The target is the divalent-cation tolerance protein CutA from Leptospira: MASEEILVFTTISDRDMAEEHISEMLEQGIIISGTIFPEVELVYLWEGKITVDTENKILLKTTADKYDAIETYIQKRHPYIAPEIIRMDVSFGSPAYKAFVADKIKKNS

The starting binder is a nanobody, numbered sequentially along its chain: QLQLVESGGGLVQAGGSMRLSCAASRNIRFYKVGWHRQAPGKQRELVAKIQGKRTKYADSVKGRFTISRDNTKNTVYLQMNSLKVEDTAVYYCAAKLQPGLPYYWGQGTQVTVSS

Predicted starting complex, target first:
């Protein structure tokens, strides 16, 4: 069963916690990398009014076989009642980048 | 659930200082916490908010007000300096854990700035 590259998005208000979670997941070997998009605006309707919240958006790069471990980690450690955990499968990537990532994973495993 | 109780309001002379406290019934470290105010005949407006290490202030209070948090006491403070008559309002503490959930609100505390 081949493991395909996936992206996992999550969101958290505490920047230090985002950094800690990424570091711990890297040490556990369940993600390849984490990107923090700091202080982004989430815009939505609440009771008929446009509402704006500030969050840190987190992008985790990993493989499909690691998804369940990531979801379990986030649900255990995340302070939200219903944290955002959204998986996206990677259909394509440039050949040069895919080769670079594969080489990095091989050398760091 | 979360209960919030404001205190520290009262009468103060223009140019004076006052500190408001918002005591929470449990740990609010990860909550987005804000102070709002409502003057008579006006809509409630955000004054200051704190989220993790980030703070944000309404333009009308920048440089005069400071929001801070003591997580060991489950308390958020609003230090108000250089008070103006225009700062007269009922001040409310509000807290929200995550987007898409309602705020919990305190009962409010009156601040009256006399000239």

All structures and shifts in binding described here are computed, and none has been checked by experiment.

Problem 1. The starting design is the first reference, and it cannot be placed reliably on the target, so its contacts are unknown. What does Phe30Tyr/Gly100Tyr, in the binding loops CDR1 and CDR3, do?

Solution. Predicted affinity rises, and this variant becomes the reference. Tyr30 rests against target Met17 and Pro79, while Tyr100 lies against target Tyr44 and hydrogen-bonds to it through the backbone. A ring in place of glycine may add surface and steady CDR3, but this trial cannot separate the two changes.

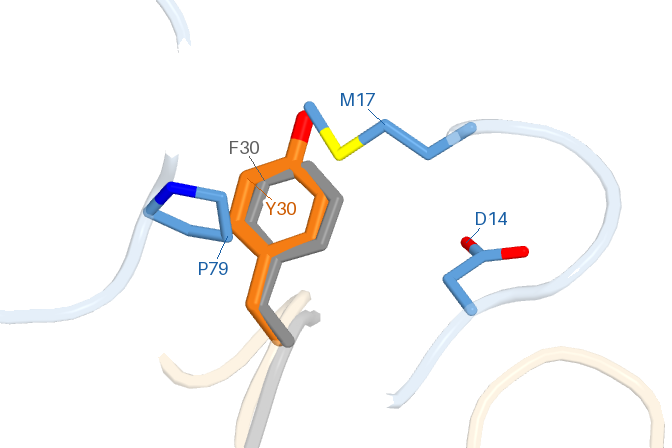
Phe30Tyr is shown with the old side chain in gray, the new one in orange, and target Asp14, Met17 and Pro79 in blue. These views use one predicted model apiece and draw its polar contacts as dashes; some don't hold up in repeat predictions, and the text doesn't count them.

Problem 2. In CDR2, binder Lys53 touches target Asp16 and forms a salt bridge with it, while binder Tyr100 sits on target Tyr44. How does Lys53His/Tyr100Leu compare?

Solution. It ranks worse, so the reference stays. His53 makes only a hydrogen bond to target Asp16. Leu100 keeps the backbone bond and packing with target Tyr44 and also reaches Trp46. Losing the charge pair, the aromatic ring or both could explain the result.

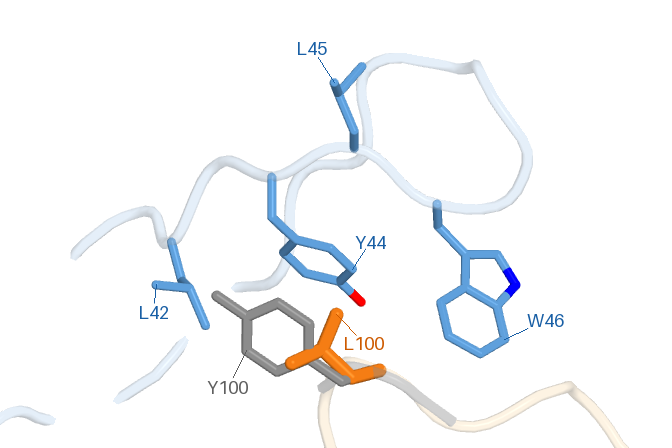
Tyr100Leu appears beside target Leu42, Tyr44 and Trp46.

Problem 3. Binder Lys32, in CDR1, forms salt bridges with target Asp53 and Glu55 and bonds to the backbone of Thr54. The backbone of binder Tyr100 bonds to target Tyr44. What follows from Lys32Arg/Tyr100Pro?

Solution. Predicted affinity falls sharply, and no dependable complex emerges. Proline lacks an amide hydrogen and restricts the backbone, so it may disrupt the bond to target Tyr44, although the arginine's share is unknown.

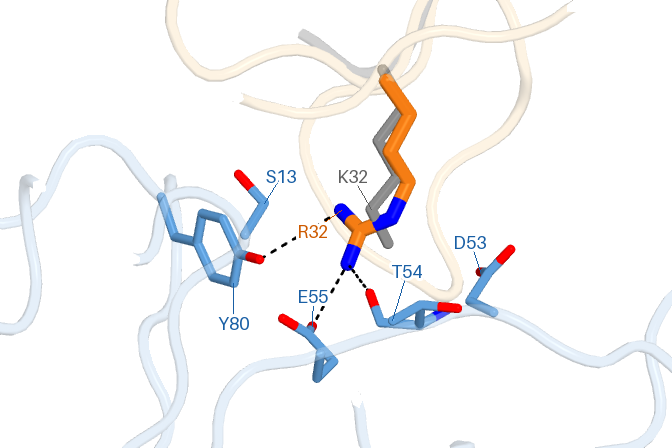
Lys32Arg is drawn with target Asp53, Thr54 and Glu55.

Problem 4. Binder Tyr100 leans on target Tyr44, and its neighbor Leu101 only grazes target Trp46 and Ile81. Where does Tyr100Gly/Leu101Thr rank?

Solution. The pair ranks worse than the reference. Gly100 retains the backbone bond to target Tyr44 but loses the packing, and Thr101 just brushes target Trp46. This suggests that the side chain at 100 adds something beyond the backbone bond, though the more polar residue at 101 may also cost.

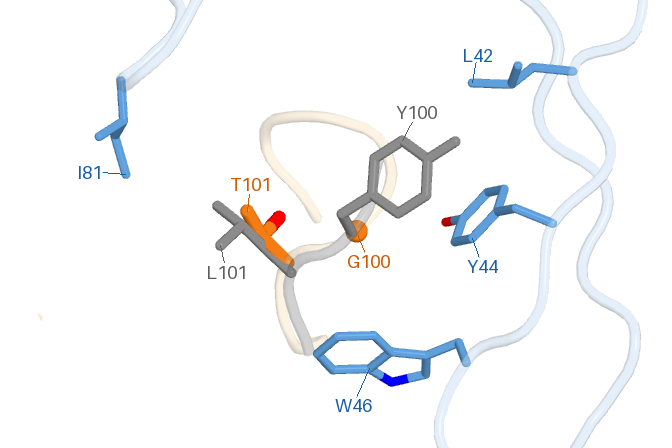
Tyr100Gly/Leu101Thr is shown near target Tyr44, Trp46 and Ile81.

Problem 5. In CDR3, binder Leu97 nestles against target Tyr80 and Ile81. What is the effect of Leu97Trp?

Solution. This change alone ranks far worse, and the binder's position becomes uncertain. The bulky indole probably does not fit the space that leucine occupies.

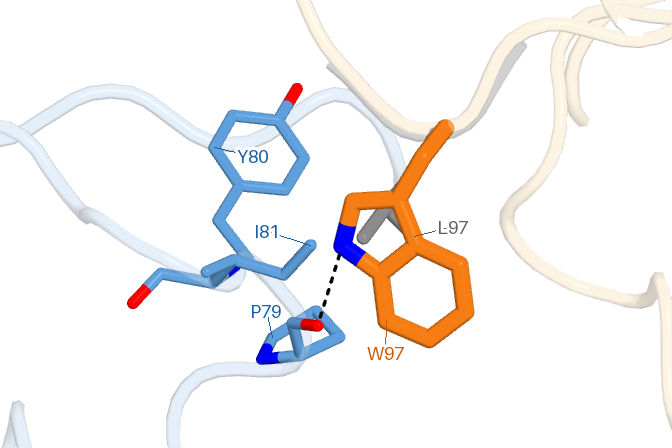
Leu97Trp appears with target Pro79, Tyr80 and Ile81.

Problem 6. With binder Leu97 on target Tyr80 and Ile81, and binder Tyr100 on target Tyr44, how does Leu97Met/Tyr100Trp fare?

Solution. Predicted affinity is lower. Both new residues keep their predecessors' interactions, so the contacts do not explain the drop. Methionine's flexibility or a poorer fit of the larger ring might contribute.

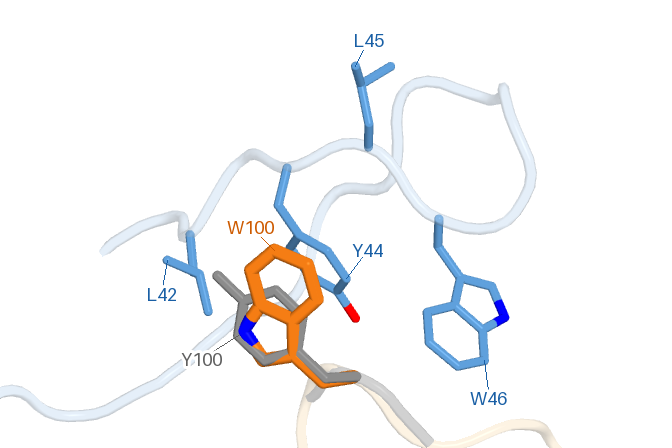
Tyr100Trp is seen alongside target Leu42, Tyr44 and Trp46.

Problem 7. Binder Gln51, in CDR2, touches target Ser13 and hydrogen-bonds to the backbones of target Ser13 and Thr54. What happens with Gln51Ala?

Solution. Predicted affinity is about the same, and the reference is retained. Ala51 scarcely reaches target Ser13. Elsewhere, binder Lys49 gains a hydrogen bond to target Thr54, and binder Arg54 comes near the similarly charged target Arg15. The glutamine's bonds may be worth little overall, or the new bond may offset their loss.

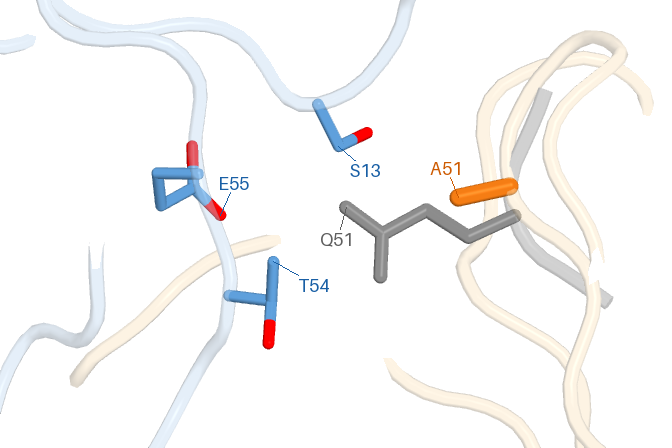
Gln51Ala is drawn beside target Ser13, Thr54 and Glu55.

Problem 8. Binder Gln98 lies against target Tyr80 and hydrogen-bonds to the backbones of target Ile81 and Ala82. What does Gln98Ile do?

Solution. Predicted affinity falls steeply, leaving no trustworthy model of the complex. Isoleucine's side chain cannot form hydrogen bonds, so it likely leaves those target backbone groups without a partner, and its branching may crowd the loop.

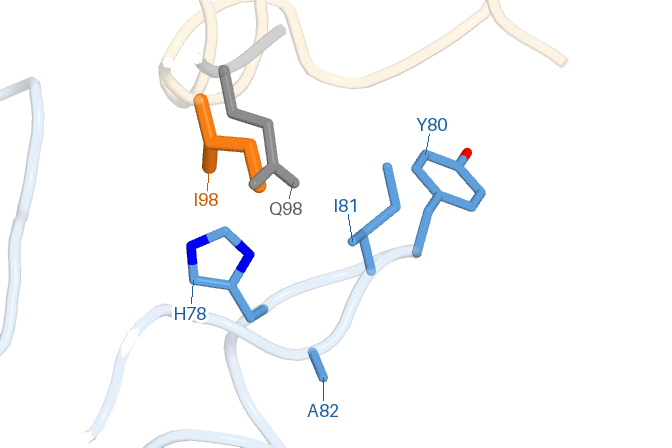
Gln98Ile is shown with target Tyr80, Ile81 and Ala82.

Problem 9. Binder Gln98 bonds to the target backbone at Ile81 and Ala82, and binder Tyr100 contacts target Tyr44. How does Gln98Trp/Tyr100Leu rank?

Solution. It ranks far worse, again without a clear binding arrangement. Tryptophan probably cannot reproduce the bonds of glutamine's slender amide. That agrees with the previous trial, although Leu100 may add to the loss.

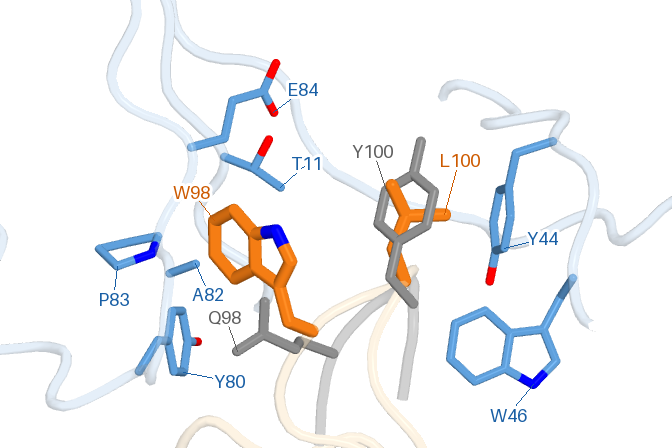
Gln98Trp/Tyr100Leu appears among target Tyr44, Trp46, Tyr80 and Ala82.

Problem 10. Binder Leu97 meets target Tyr80 and Ile81, while binder Pro99 sits among target Leu42, Tyr44, Asp53, Glu55 and Tyr80. What comes of Leu97Val/Pro99His?

Solution. Predicted affinity is much lower, and the binder cannot be positioned with confidence. Valine may be too short to replace leucine, and histidine may be too large for proline's site or fail to hold the loop's shape. Either could be responsible.

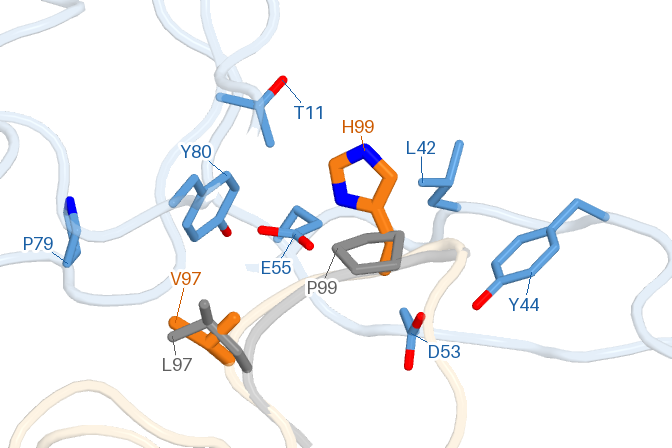
Leu97Val/Pro99His is drawn with target Leu42, Tyr44, Asp53, Glu55 and Tyr80.

Problem 11. Binder Lys32 pairs with target Asp53 and Glu55 and bonds to the Thr54 backbone. Binder Gln51 bonds to the target backbone at Ser13 and Thr54. How does Lys32Arg/Gln51Thr compare?

Solution. The variant ranks better and becomes the reference. Arg32 keeps the links to target Glu55 and Thr54, but now rests on Asp53 without a salt bridge. Thr51 fits against target Ser13 and Thr54. Binder Lys49 gains a bond to the backbone of target Val52, and binder Pro99 loses contact with target Tyr80. A closer fit along this target strand may be the benefit, with neither change isolated. Since arginine is accommodated here, proline looks the likelier cause of the loss in trial 3.

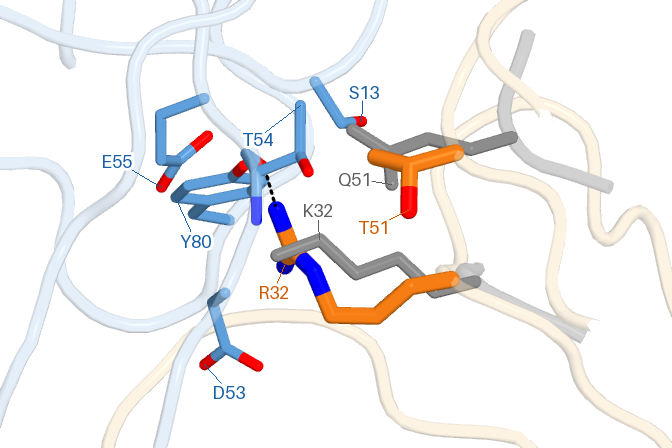
Lys32Arg/Gln51Thr is shown beside target Ser13, Asp53, Thr54 and Glu55.

Problem 12. Binder Gln98 still touches target Tyr80 and bonds to the backbone of Ile81 and Ala82, while binder Leu101 skims target Trp46 and Ile81. What does Gln98Ala/Leu101Thr do?

Solution. Predicted affinity falls. Ala98 touches target Tyr80 but makes none of the backbone bonds, and Thr101 only grazes target Trp46. Binder Arg32 and Pro99 pick up contacts with target Tyr80, while binder Leu97 leaves target Ile81 and Pro99 leaves target Asp53. The missing amide is a plausible cause, shared by every replacement at 98, though Thr101 also appears in trial 4's lower-ranked pair.

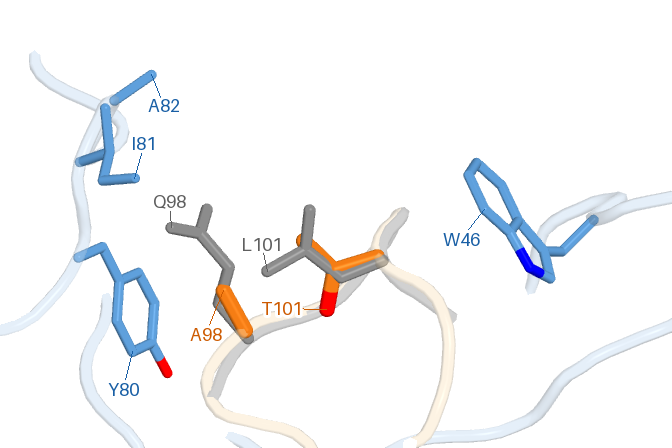
Gln98Ala/Leu101Thr appears with target Trp46, Tyr80, Ile81 and Ala82.

Problem 13. Binder Tyr30 now lies against target Asp14, Met17 and Pro79, and its backbone bonds to target Ser13. What is the effect of Tyr30Phe, which restores the starting residue?

Solution. Predicted affinity is higher, so Phe30 joins the reference. The contacts are unchanged and offer no explanation. Perhaps the hydroxyl is costly to bury beside the target's methionine and proline without a bonding partner. The result also points to Gly100Tyr as the likely source of the gain in trial 1.

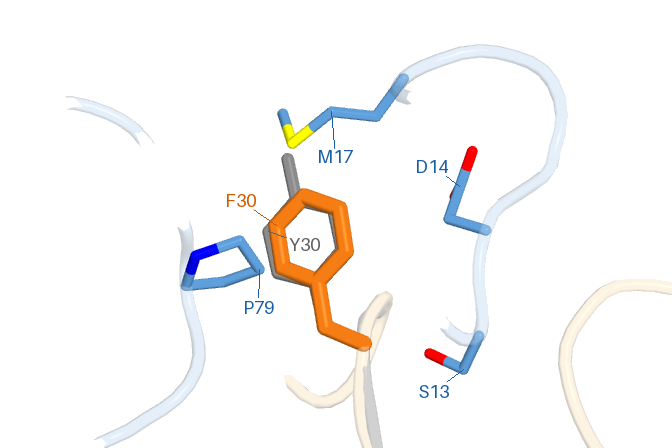
Tyr30Phe is drawn among target Ser13, Asp14, Met17 and Pro79.

Problem 14. In CDR2, binder Gly52 has only a glancing contact with target Ser13, and binder Arg54 rests on target Glu39 and Thr54. Where does Gly52Tyr/Arg54Tyr rank?

Solution. It ranks better, and both changes carry forward. Tyr52 covers target Asp14, Arg15 and Asp16 and hydrogen-bonds to Asp16. Tyr54 keeps the arginine's packing partners and adds contact and a hydrogen bond with target Asn56. Binder Arg29 loses its packing against target Asp14. Both tyrosines seem suited to this polar surface, offering a broad ring and a hydroxyl, but their separate contributions are unknown.

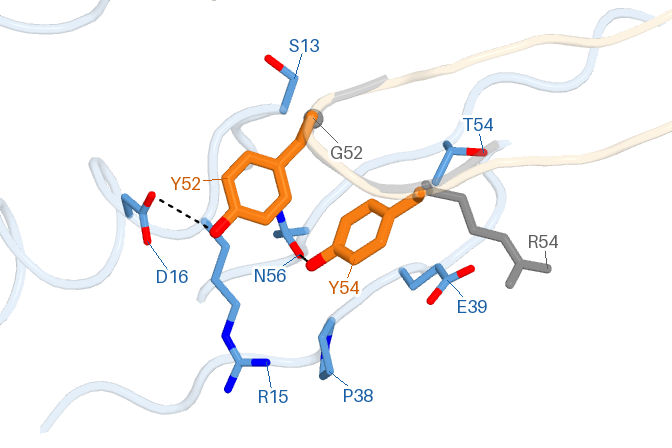
Gly52Tyr/Arg54Tyr is shown with target Arg15, Asp16, Glu39, Thr54 and Asn56.

Problem 15. Binder Arg29 forms a salt bridge with target Asp14, and binder Tyr54 engages target Glu39, Thr54 and Asn56. What follows from Arg29Asn/Tyr54Gly?

Solution. Predicted affinity falls a long way. Neither new residue keeps a lasting contact with the target. Binder Phe30 and Lys49 lose their bonds to target Ser13 and Val52 respectively, and binder Thr51 leaves target Thr54, although binder Arg32 and Pro99 gain contacts with target Tyr80. Removing a charge pair and a ring together appears to loosen both CDR1 and CDR2.

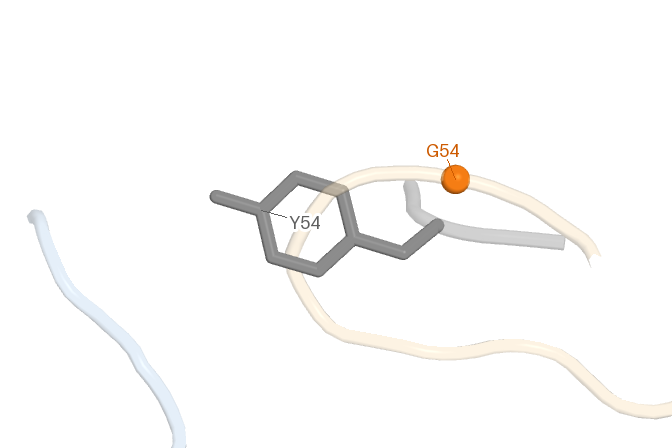
Tyr54Gly is shown with the old binder overlaid on the new pose, with no target residue near enough to draw.

Problem 16. Binder Arg32 rests on target Asp53, bonds to the Thr54 backbone and pairs with Glu55. Binder Tyr54 touches target Glu39 and Thr54 and bonds to Asn56. How does Arg32Lys/Tyr54Leu fare?

Solution. This variant ranks worse, and the reference stands. Lys32 keeps target Asp53 and Glu55 but trades the Thr54 bond for one to Tyr80. Leu54 retains target Glu39 and Thr54 but loses Asn56. Target Ser13 also loses its bond with binder Phe30 and its packing with binder Thr51. Preserving charge and some packing is apparently not enough, though either change could carry the cost.

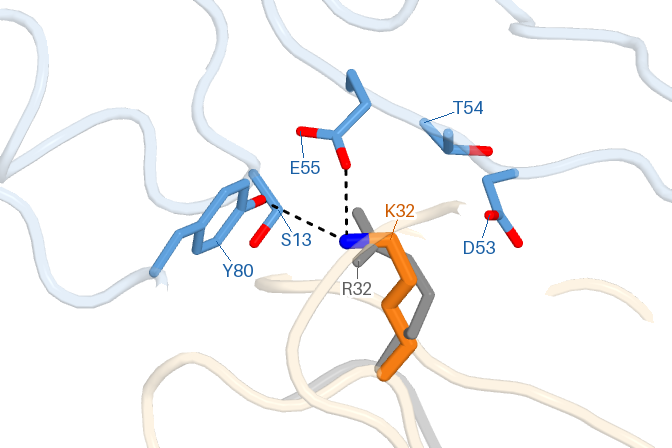
Arg32Lys appears beside target Asp53, Thr54, Glu55 and Tyr80.

The best design is the reference from trial 14, which carries Lys32Arg/Gln51Thr/Gly52Tyr/Arg54Tyr/Gly100Tyr and ranks far better than the start: QLQLVESGGGLVQAGGSMRLSCAASRNIRFYRVGWHRQAPGKQRELVAKITYKYTKYADSVKGRFTISRDNTKNTVYLQMNSLKVEDTAVYYCAAKLQPYLPYYWGQGTQVTVSS

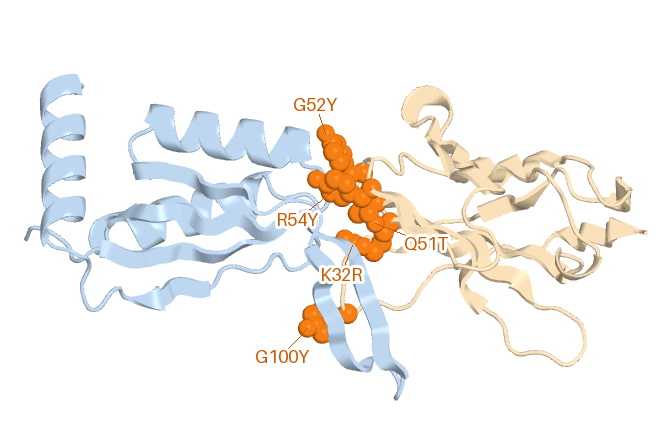
The whole final complex is shown with the target in pale blue, the binder in pale orange, and side chains that differ from the start as orange spheres.

Against this target, the predictions favor a closely fitted CDR3. Binder Leu97 supplies a medium-sized hydrophobic group for target Tyr80 and Ile81, and Gln98 supplies an amide for the target backbone at Ile81 and Ala82. Compact Pro99 sits among target Leu42, Tyr44, Asp53 and Glu55, while Tyr100 lays a ring against target Leu42, Tyr44 and Trp46 and keeps its backbone bond to Tyr44.

In CDR1 and CDR2, they favor phenylalanine at binder position 30, beside target Met17 and Pro79. They also favor two pairs: Arg32 with a small Thr51 along the target strand from Asp53 to Glu55, and tyrosines at 52 and 54 that bond to target Asp16 and Asn56. Positive side chains match the target's acids in the final model, where binder Arg29, Arg32, Lys56 and Lys96 pair with target Asp14, Glu55, Glu41 and Asp53 respectively, although no trial varies those two lysines.

The clearest things to avoid are tryptophan at binder position 97 and isoleucine at 98, each of which alone lowers predicted affinity greatly. Paired changes also argue against other replacements of binder Leu97 or Gln98, against replacing Pro99 or Tyr100 (the latter especially by proline), and against stripping away Arg29 and Tyr54 together.